Side-chain requirements for a minibinder against a MarR family regulator

A protein surface built mainly from helices, with alanines and leucines set among glutamines and charged residues, poses a mixed chemical problem: a binder has to cover the nonpolar groups while leaving the polar ones with water or a partner. Here that surface belonged to a MarR family transcriptional regulator from Lactobacillaceae, and the binder was a helical protein of 91 residues. No binding measurements were involved; every structure and effect was predicted.

Target sequence: MDGRKISDLVRSIGIKQRMMADTHLRELGINAVQGRVIGYIADHQDHGVIQRELATAVQRRSASITSVLQGLEKRGLIERRVPADNGRNKQLYLTAAGQALVLQYDSLAAKINGQTVAGLTDAEMTAAVKLLTRINQNLPEI

Starting binder sequence: SEARERARALLDEYLKTAKTIREIVVAFAAALIEIEEELGDPEEALRILRELGDEYIRTTTSLTPEEKEELRENYRDAVAMFKRKQRERNQ

Here is the predicted structure of the unmutated complex.
Amino acid sequence: MDGRKISDLVRSIGIKQRMMADTHLRELGINAVQGRVIGYIADHQDHGVIQRELATAVQRRSASITSVLQGLEKRGLIERRVPADNGRNKQLYLTAAGQALVLQYDSLAAKINGQTVAGLTDAEMTAAVKLLTRINQNLPEI
Amino acid sequence: SEARERARALLDEYLKTAKTIREIVVAFAAALIEIEEELGDPEEALRILRELGDEYIRTTTSLTPEEKEELRENYRDAVAMFKRKQRERNQ
């Protein structure tokens, strides 16, 4: 048995999950890039997030990120703060509305994860994690 | 009751732009986050927003009964995620 069936399934699962996530993101009024930006800020804002690191983290040009951030700020989902000791490097934070949107995004992600493993036993899930981890490790880092 | 009145005002403001069930849940979650930050008491903030949510579902004329049930389910999911994030923050 070659690996074609496994590769086809991994690709199909990824496409299905992405389509589910895109549908829910659209219902929240954000696109995939905006979701990645908001998620990154949610994860890193405790020690400050500057725009340049966002461009790197989401693999986008700095000019493109400026437009995304302007849109999120105009919608009241993020805010910029000037550090008291350094007025040059504005830092990015989620507003309460941005945090609420992240809660919904995480809830949708949990739903997708639940649907993905629906009907699997704990033993089956443990085996799947082990096998998929091994498969993932065979491929080069991105 | 002062916290409840502020929570209602925040919720009303957020609901002005909420058009879908998911946007309504976002509105409730945003009000919850702001009230929790002000009170410093996640459980009281949850109690207040649950009461306002029950009142909204009971009194709103803009949702069908099916939409109200969808809202209840999504609200419970959002509350569960809020509690999970609170535990992670406290670790």

Each mutant was made from, and compared with, the best design up to that point, called the reference. Target residues are labelled as such, and all others belong to the binder.

(1) E34D+D77G shortened an acidic side chain in helix 2 and removed another from helix 4. Neither original residue had assignable contacts, because the starting design could not be placed reliably on the target. Owing to these substitutions, the predicted complex weakened. The mutant had no dependable placement either, so contacts could not explain the decline, although glycine may have destabilized helix 4.

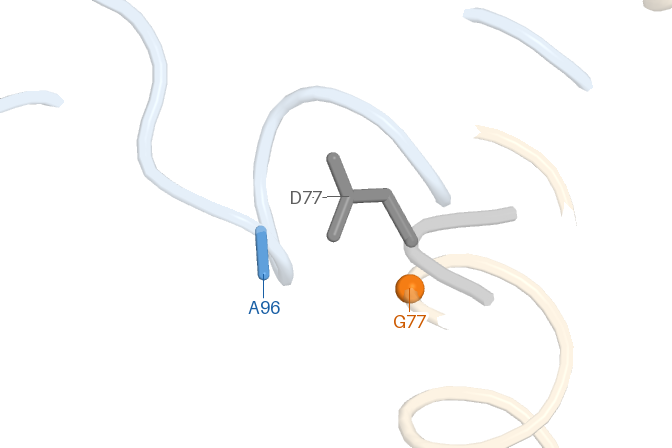
D77G near target A96, with the earlier binder overlaid on the mutant's pose, the old side chain in gray, the new residue in orange and the target in blue. Each close-up shows one of several predicted models, with close polar atoms joined by dashes; some don't hold up in repeat predictions, and the text doesn't count them.

(2) T20H+V25H+D77W put aromatic rings into a loop, helix 2 and helix 4, again at positions with no defined partners. The computed verdict was detrimental. The binding geometry remained unresolved, and the loss could not be traced to any one substitution.

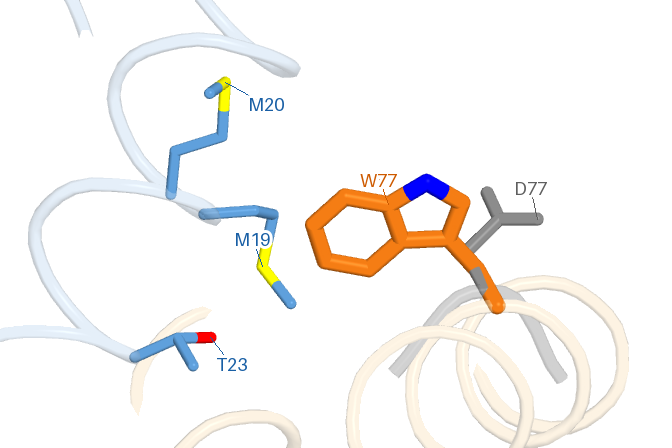
D77W with target M19, M20 and T23, the earlier binder overlaid on the mutant's pose.

(3) A78V added two methyl groups to a helix 4 alanine whose contacts were likewise unknown. Predicted affinity rose sharply, and this mutant became the reference. The binder now took up a defined position, with V78 against target L103 and Q104. Valine probably filled space that alanine could not reach, supplying enough nonpolar contact to favor one arrangement.

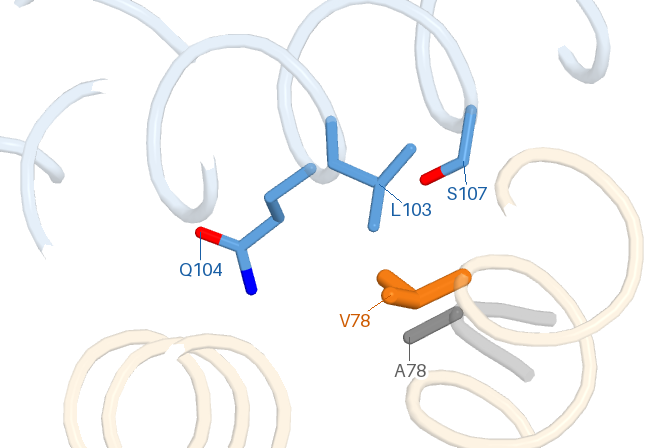
A78V with target L103, Q104 and S107.

(4) E34Y+F82D replaced a helix 2 glutamate that rested on target A96 and a helix 4 phenylalanine that lay against target L103. The prediction was that binding fell steeply. The mutant could no longer be placed with confidence. Exchanging an aromatic ring for a carboxylate beside a leucine was a plausible cause, since burying an unpaired charge is costly, but the tyrosine may also have contributed.

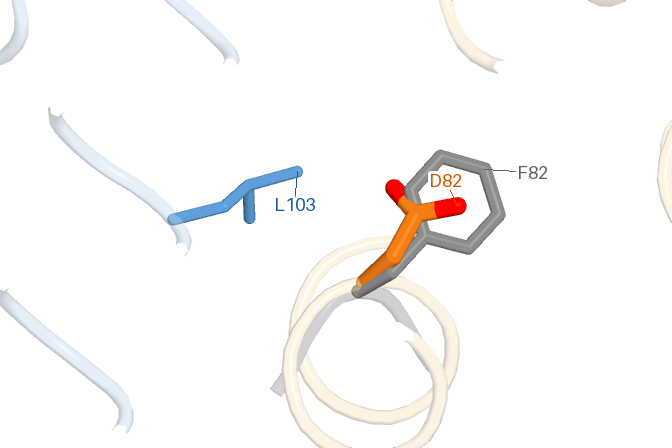
F82D with target L103.

(5) A30I enlarged a helix 2 alanine that grazed target A96, A97 and A100. Its effect on modelled binding was strongly detrimental, and no reliable complex emerged. Facing alanines let two helices approach closely, so the light contact of A30 probably marked a tight space that could not take a branched side chain.

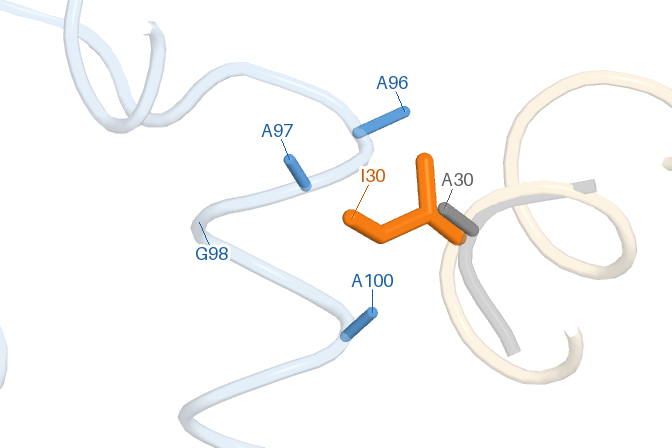
A30I overlaid on the reference pose, with target A96, A97, G98 and A100.

(6) Y14Q+E37L altered a helix 1 tyrosine that brushed target A96 and A97, and a helix 2 glutamate that just reached target Q99. Considered together, the substitutions were expected to worsen binding greatly. The binder lost its defined placement, which such slight original contacts did not readily explain. Y14 may have supported the binder's own fold, but neither change was examined alone.

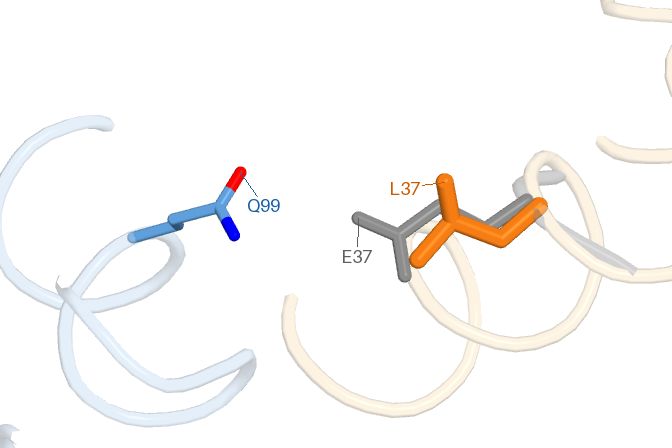
E37L overlaid on the reference pose, with target Q99.

(7) R22Y+A30L changed two positions in helix 2. R22 had lain against target E27 and L28, forming a salt bridge with the former and a backbone hydrogen bond to target Q104, while A30 had skimmed target A96, A97 and A100. With this pair, the modelled complex weakened severely and its geometry became uncertain. Leucine probably crowded the target alanines, as inferred for isoleucine, although the share due to tyrosine was unknown.

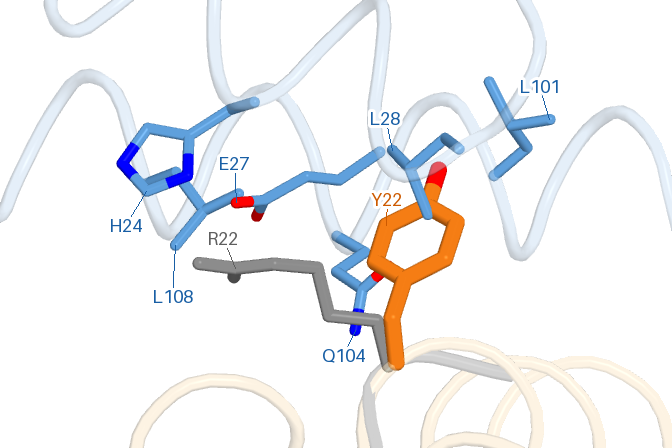
R22Y overlaid on the reference pose, with target H24, E27, L28, L101, Q104 and L108.

(8) E73P+D77R replaced two helix 4 carboxylates, each of which had formed a salt bridge with target K111. The mutant was judged highly detrimental to predicted binding, and no new contacts could be assigned reliably. Arginine would be expected to repel the lysine and proline to distort the helix, so charge, backbone shape or both could have been responsible.

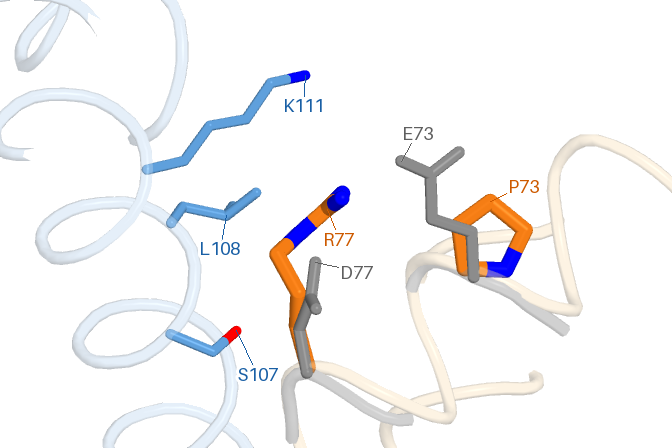
E73P+D77R with target S107, L108 and K111.

(9) R22Q+V26S+A29R ran along one face of helix 2. R22 had engaged target E27, L28 and Q104; V26 had lightly contacted target L28, A97, A100, L101 and Q104; and A29 had sat against target A100. Computed affinity dropped sharply, leaving no trustworthy arrangement of the two chains. A lost salt bridge, a polar serine among leucines and a bulky charge opposite an alanine were all possible causes.

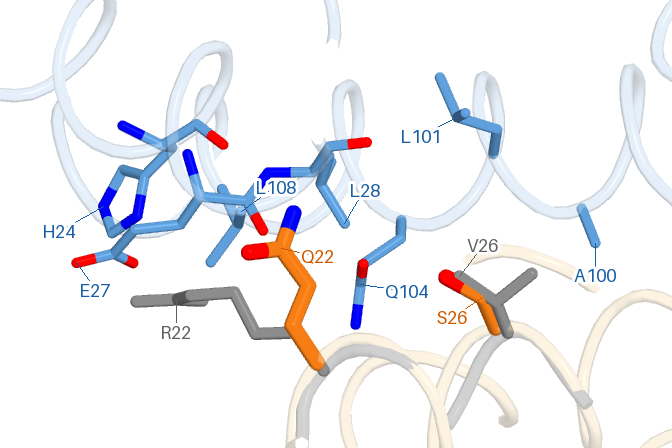
R22Q+V26S overlaid on the reference pose, with target H24, E27, L28, A100, L101, Q104 and L108.

(10) N and R were introduced into helix 2 by R22N+E37R, which replaced the arginine paired with target E27 and the glutamate at the edge of target Q99. The call was that predicted binding went up, and both substitutions joined A78V in the reference. N22 hydrogen-bonded to target E27 while keeping the contact with target L28 and the backbone hydrogen bond to target Q104. R37 only grazed target A96 and Q99. The salt bridge was therefore dispensable in this setting, perhaps because a short amide made similar contacts with less flexibility to lose. The gain could not be assigned to either substitution alone.

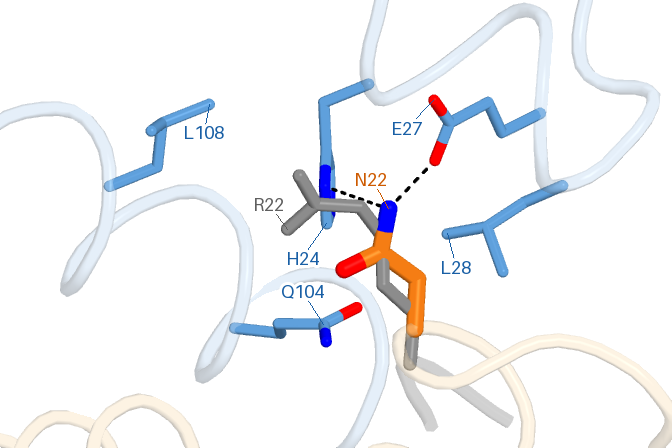
R22N with target H24, E27, L28, Q104 and L108.

(11) E23M+M81L+F82W involved both contacting helices. In helix 2, E23 had scarcely reached target L28; in helix 4, M81 had covered target L103, D106 and S107, and F82 had met target L103. The effect on predicted binding was favorable, and all three were carried forward. M23 settled against target L28, L81 retained target D106 and S107, and W82 lay on target L103. Elsewhere, T20 gained a hydrogen bond to the backbone of target E27 and V26 closed onto target A100 and L101, whereas K85 lost its packing and salt bridge with target D106. Better nonpolar packing apparently outweighed that loss, though the individual contributions were not separated.

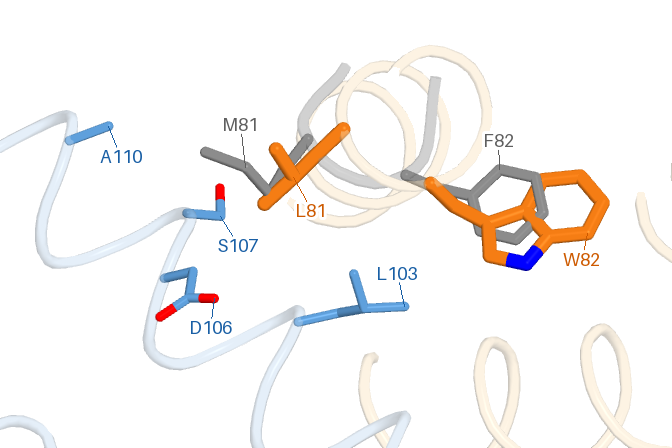
M81L+F82W with target L103, D106, S107 and A110.

(12) A29L enlarged the helix 2 alanine resting on target A100. This substitution tended to leave modelled binding alone and was not kept. L29 reached target L103 as well as target A100, while T20 gained packing with target E27 and V78 with target S107. Position 29 evidently had room for leucine, but the added contacts brought no net benefit.

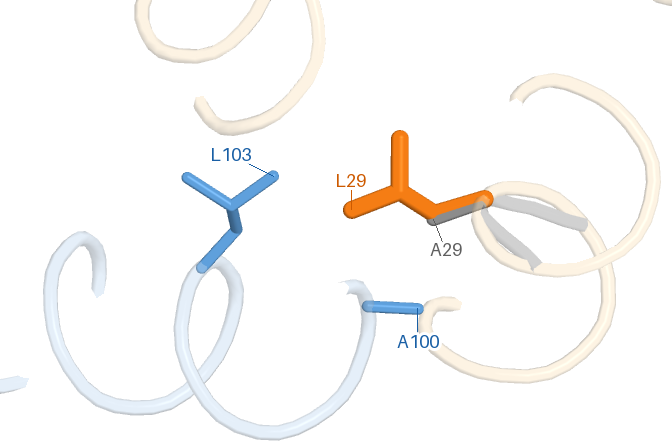
A29L with target A100 and L103.

(13) P42A+I57V changed two helix 3 residues that had no persistent contact with the target. The predicted complex stayed about as stable as before, and the reference was retained. Neither new residue engaged the target, consistent with this helix serving as scaffold.

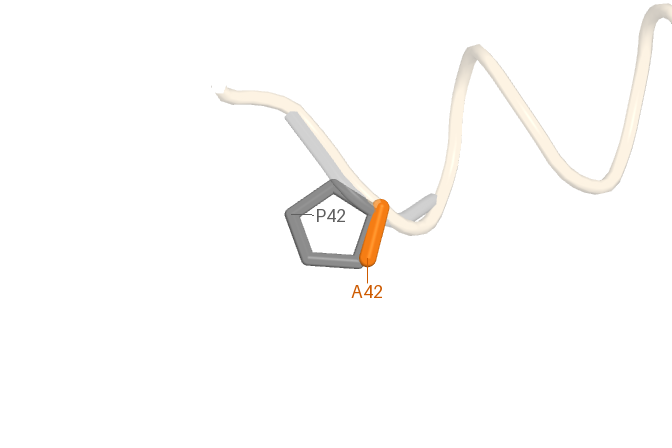
P42A, with no target residue near enough to be drawn.

(14) I33N+D77N placed amides in helices 2 and 4. I33 had spanned target A96, Q99 and A100, and D77 had formed a salt bridge with target K111. The computed verdict was strongly detrimental. N33 made a hydrogen bond to the backbone of target A96 in place of the former packing, and N77 only brushed target S107 and K111. One hydrogen bond was probably poor compensation for the combined loss of a nonpolar contact and a charge pair.

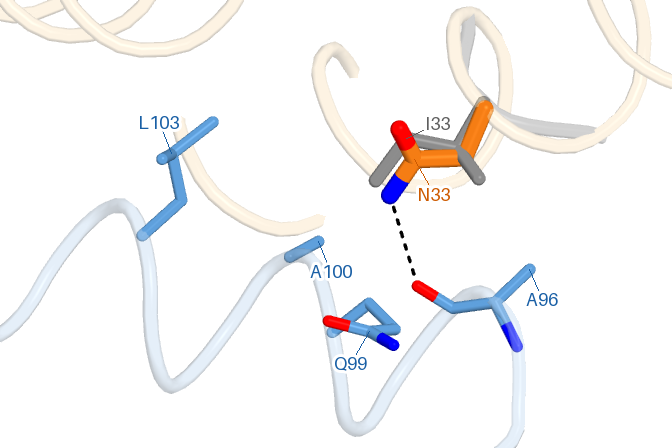
I33N with target A96, Q99, A100 and L103.

(15) Q86W introduced a large ring at a helix 4 position with no lasting target contact. Predicted affinity was essentially flat, and the substitution was dropped. W86 found no steady partner, suggesting that it lay outside the interface. M23 also lost its packing against target L28, a distant change with no evident explanation.

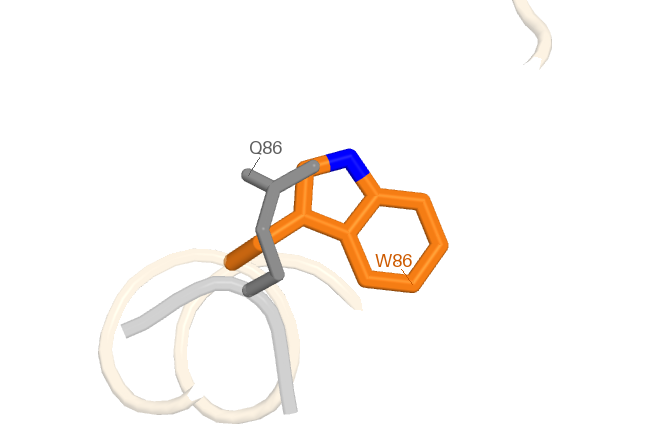
Q86W, with no target residue within drawing range.

(16) A29E put a carboxylate on helix 2 where alanine had contacted target A100. Binding was predicted to be much weaker, and the binder no longer had a well-defined position. Because leucine had been tolerated here, burial of a charge was a likelier cause than size alone. The earlier mutant containing A29R was consistent with that reading.

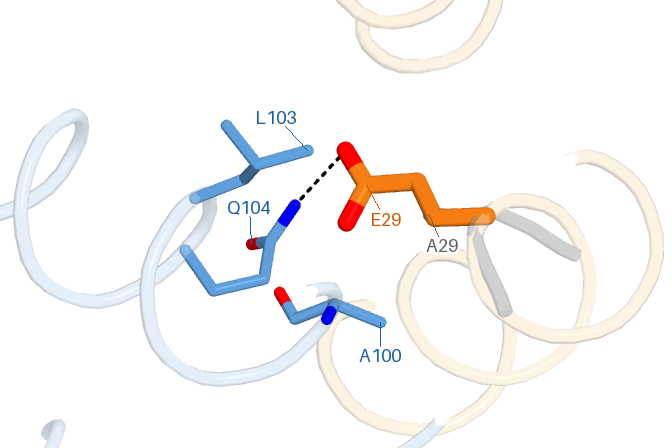
A29E with target A100, L103 and Q104.

The best design overall was mutant 11, which carried R22N+E23M+E37R+A78V+M81L+F82W relative to the start. It was predicted to bind far better than the starting design, and its interface was modelled with confidence.

Final binder sequence: SEARERARALLDEYLKTAKTINMIVVAFAAALIEIERELGDPEEALRILRELGDEYIRTTTSLTPEEKEELRENYRDVVALWKRKQRERNQ

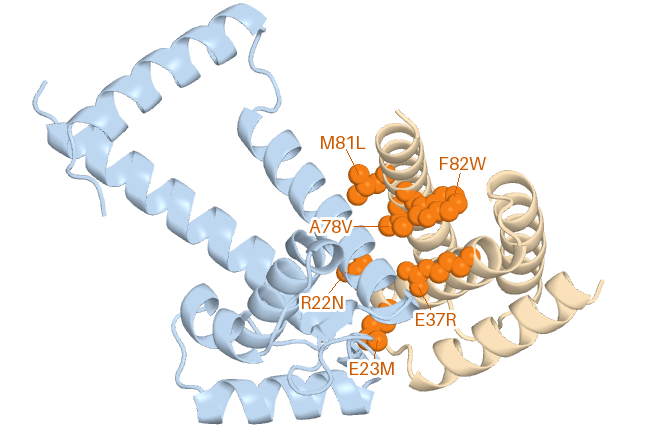
The final complex, with the target in pale blue, the binder in pale orange and the side chains that differ from the start as orange spheres.

The predictions favored a nonpolar core formed by helices 2 and 4. On helix 4, valine at position 78 against target L103 and Q104 gave the only gain traced to a single substitution. Beside it, an aromatic residue at 82 and the side chain of K85 covered target L103, while L81 lay on target D106 and S107. On helix 2, the models favored alanine at 30 opposite target A97, alanine or leucine at 29 over target A100, and branched nonpolar residues around them: V25 on target Q104, V26 on target A100, L101 and Q104, and I33 on target A96, Q99 and A100.

At the rim, the favored design matched polar groups to partners. T20 and N22 hydrogen-bonded to target E27, with N22 also bonding to target Q104 and joining M23 against target L28. N74 and an acidic D77 held target K111 through a hydrogen bond and a salt bridge. The predictions argued most directly against bulk at 30 and a negative charge at 29. On the weaker evidence of combined substitutions, they also disfavored small polar residues at 26, 33 or 82, arginine at 29, proline at 73 and loss of the carboxylate at 77. The substitutions tried away from the interface, at 42, 57 and 86, offered no predicted advantage.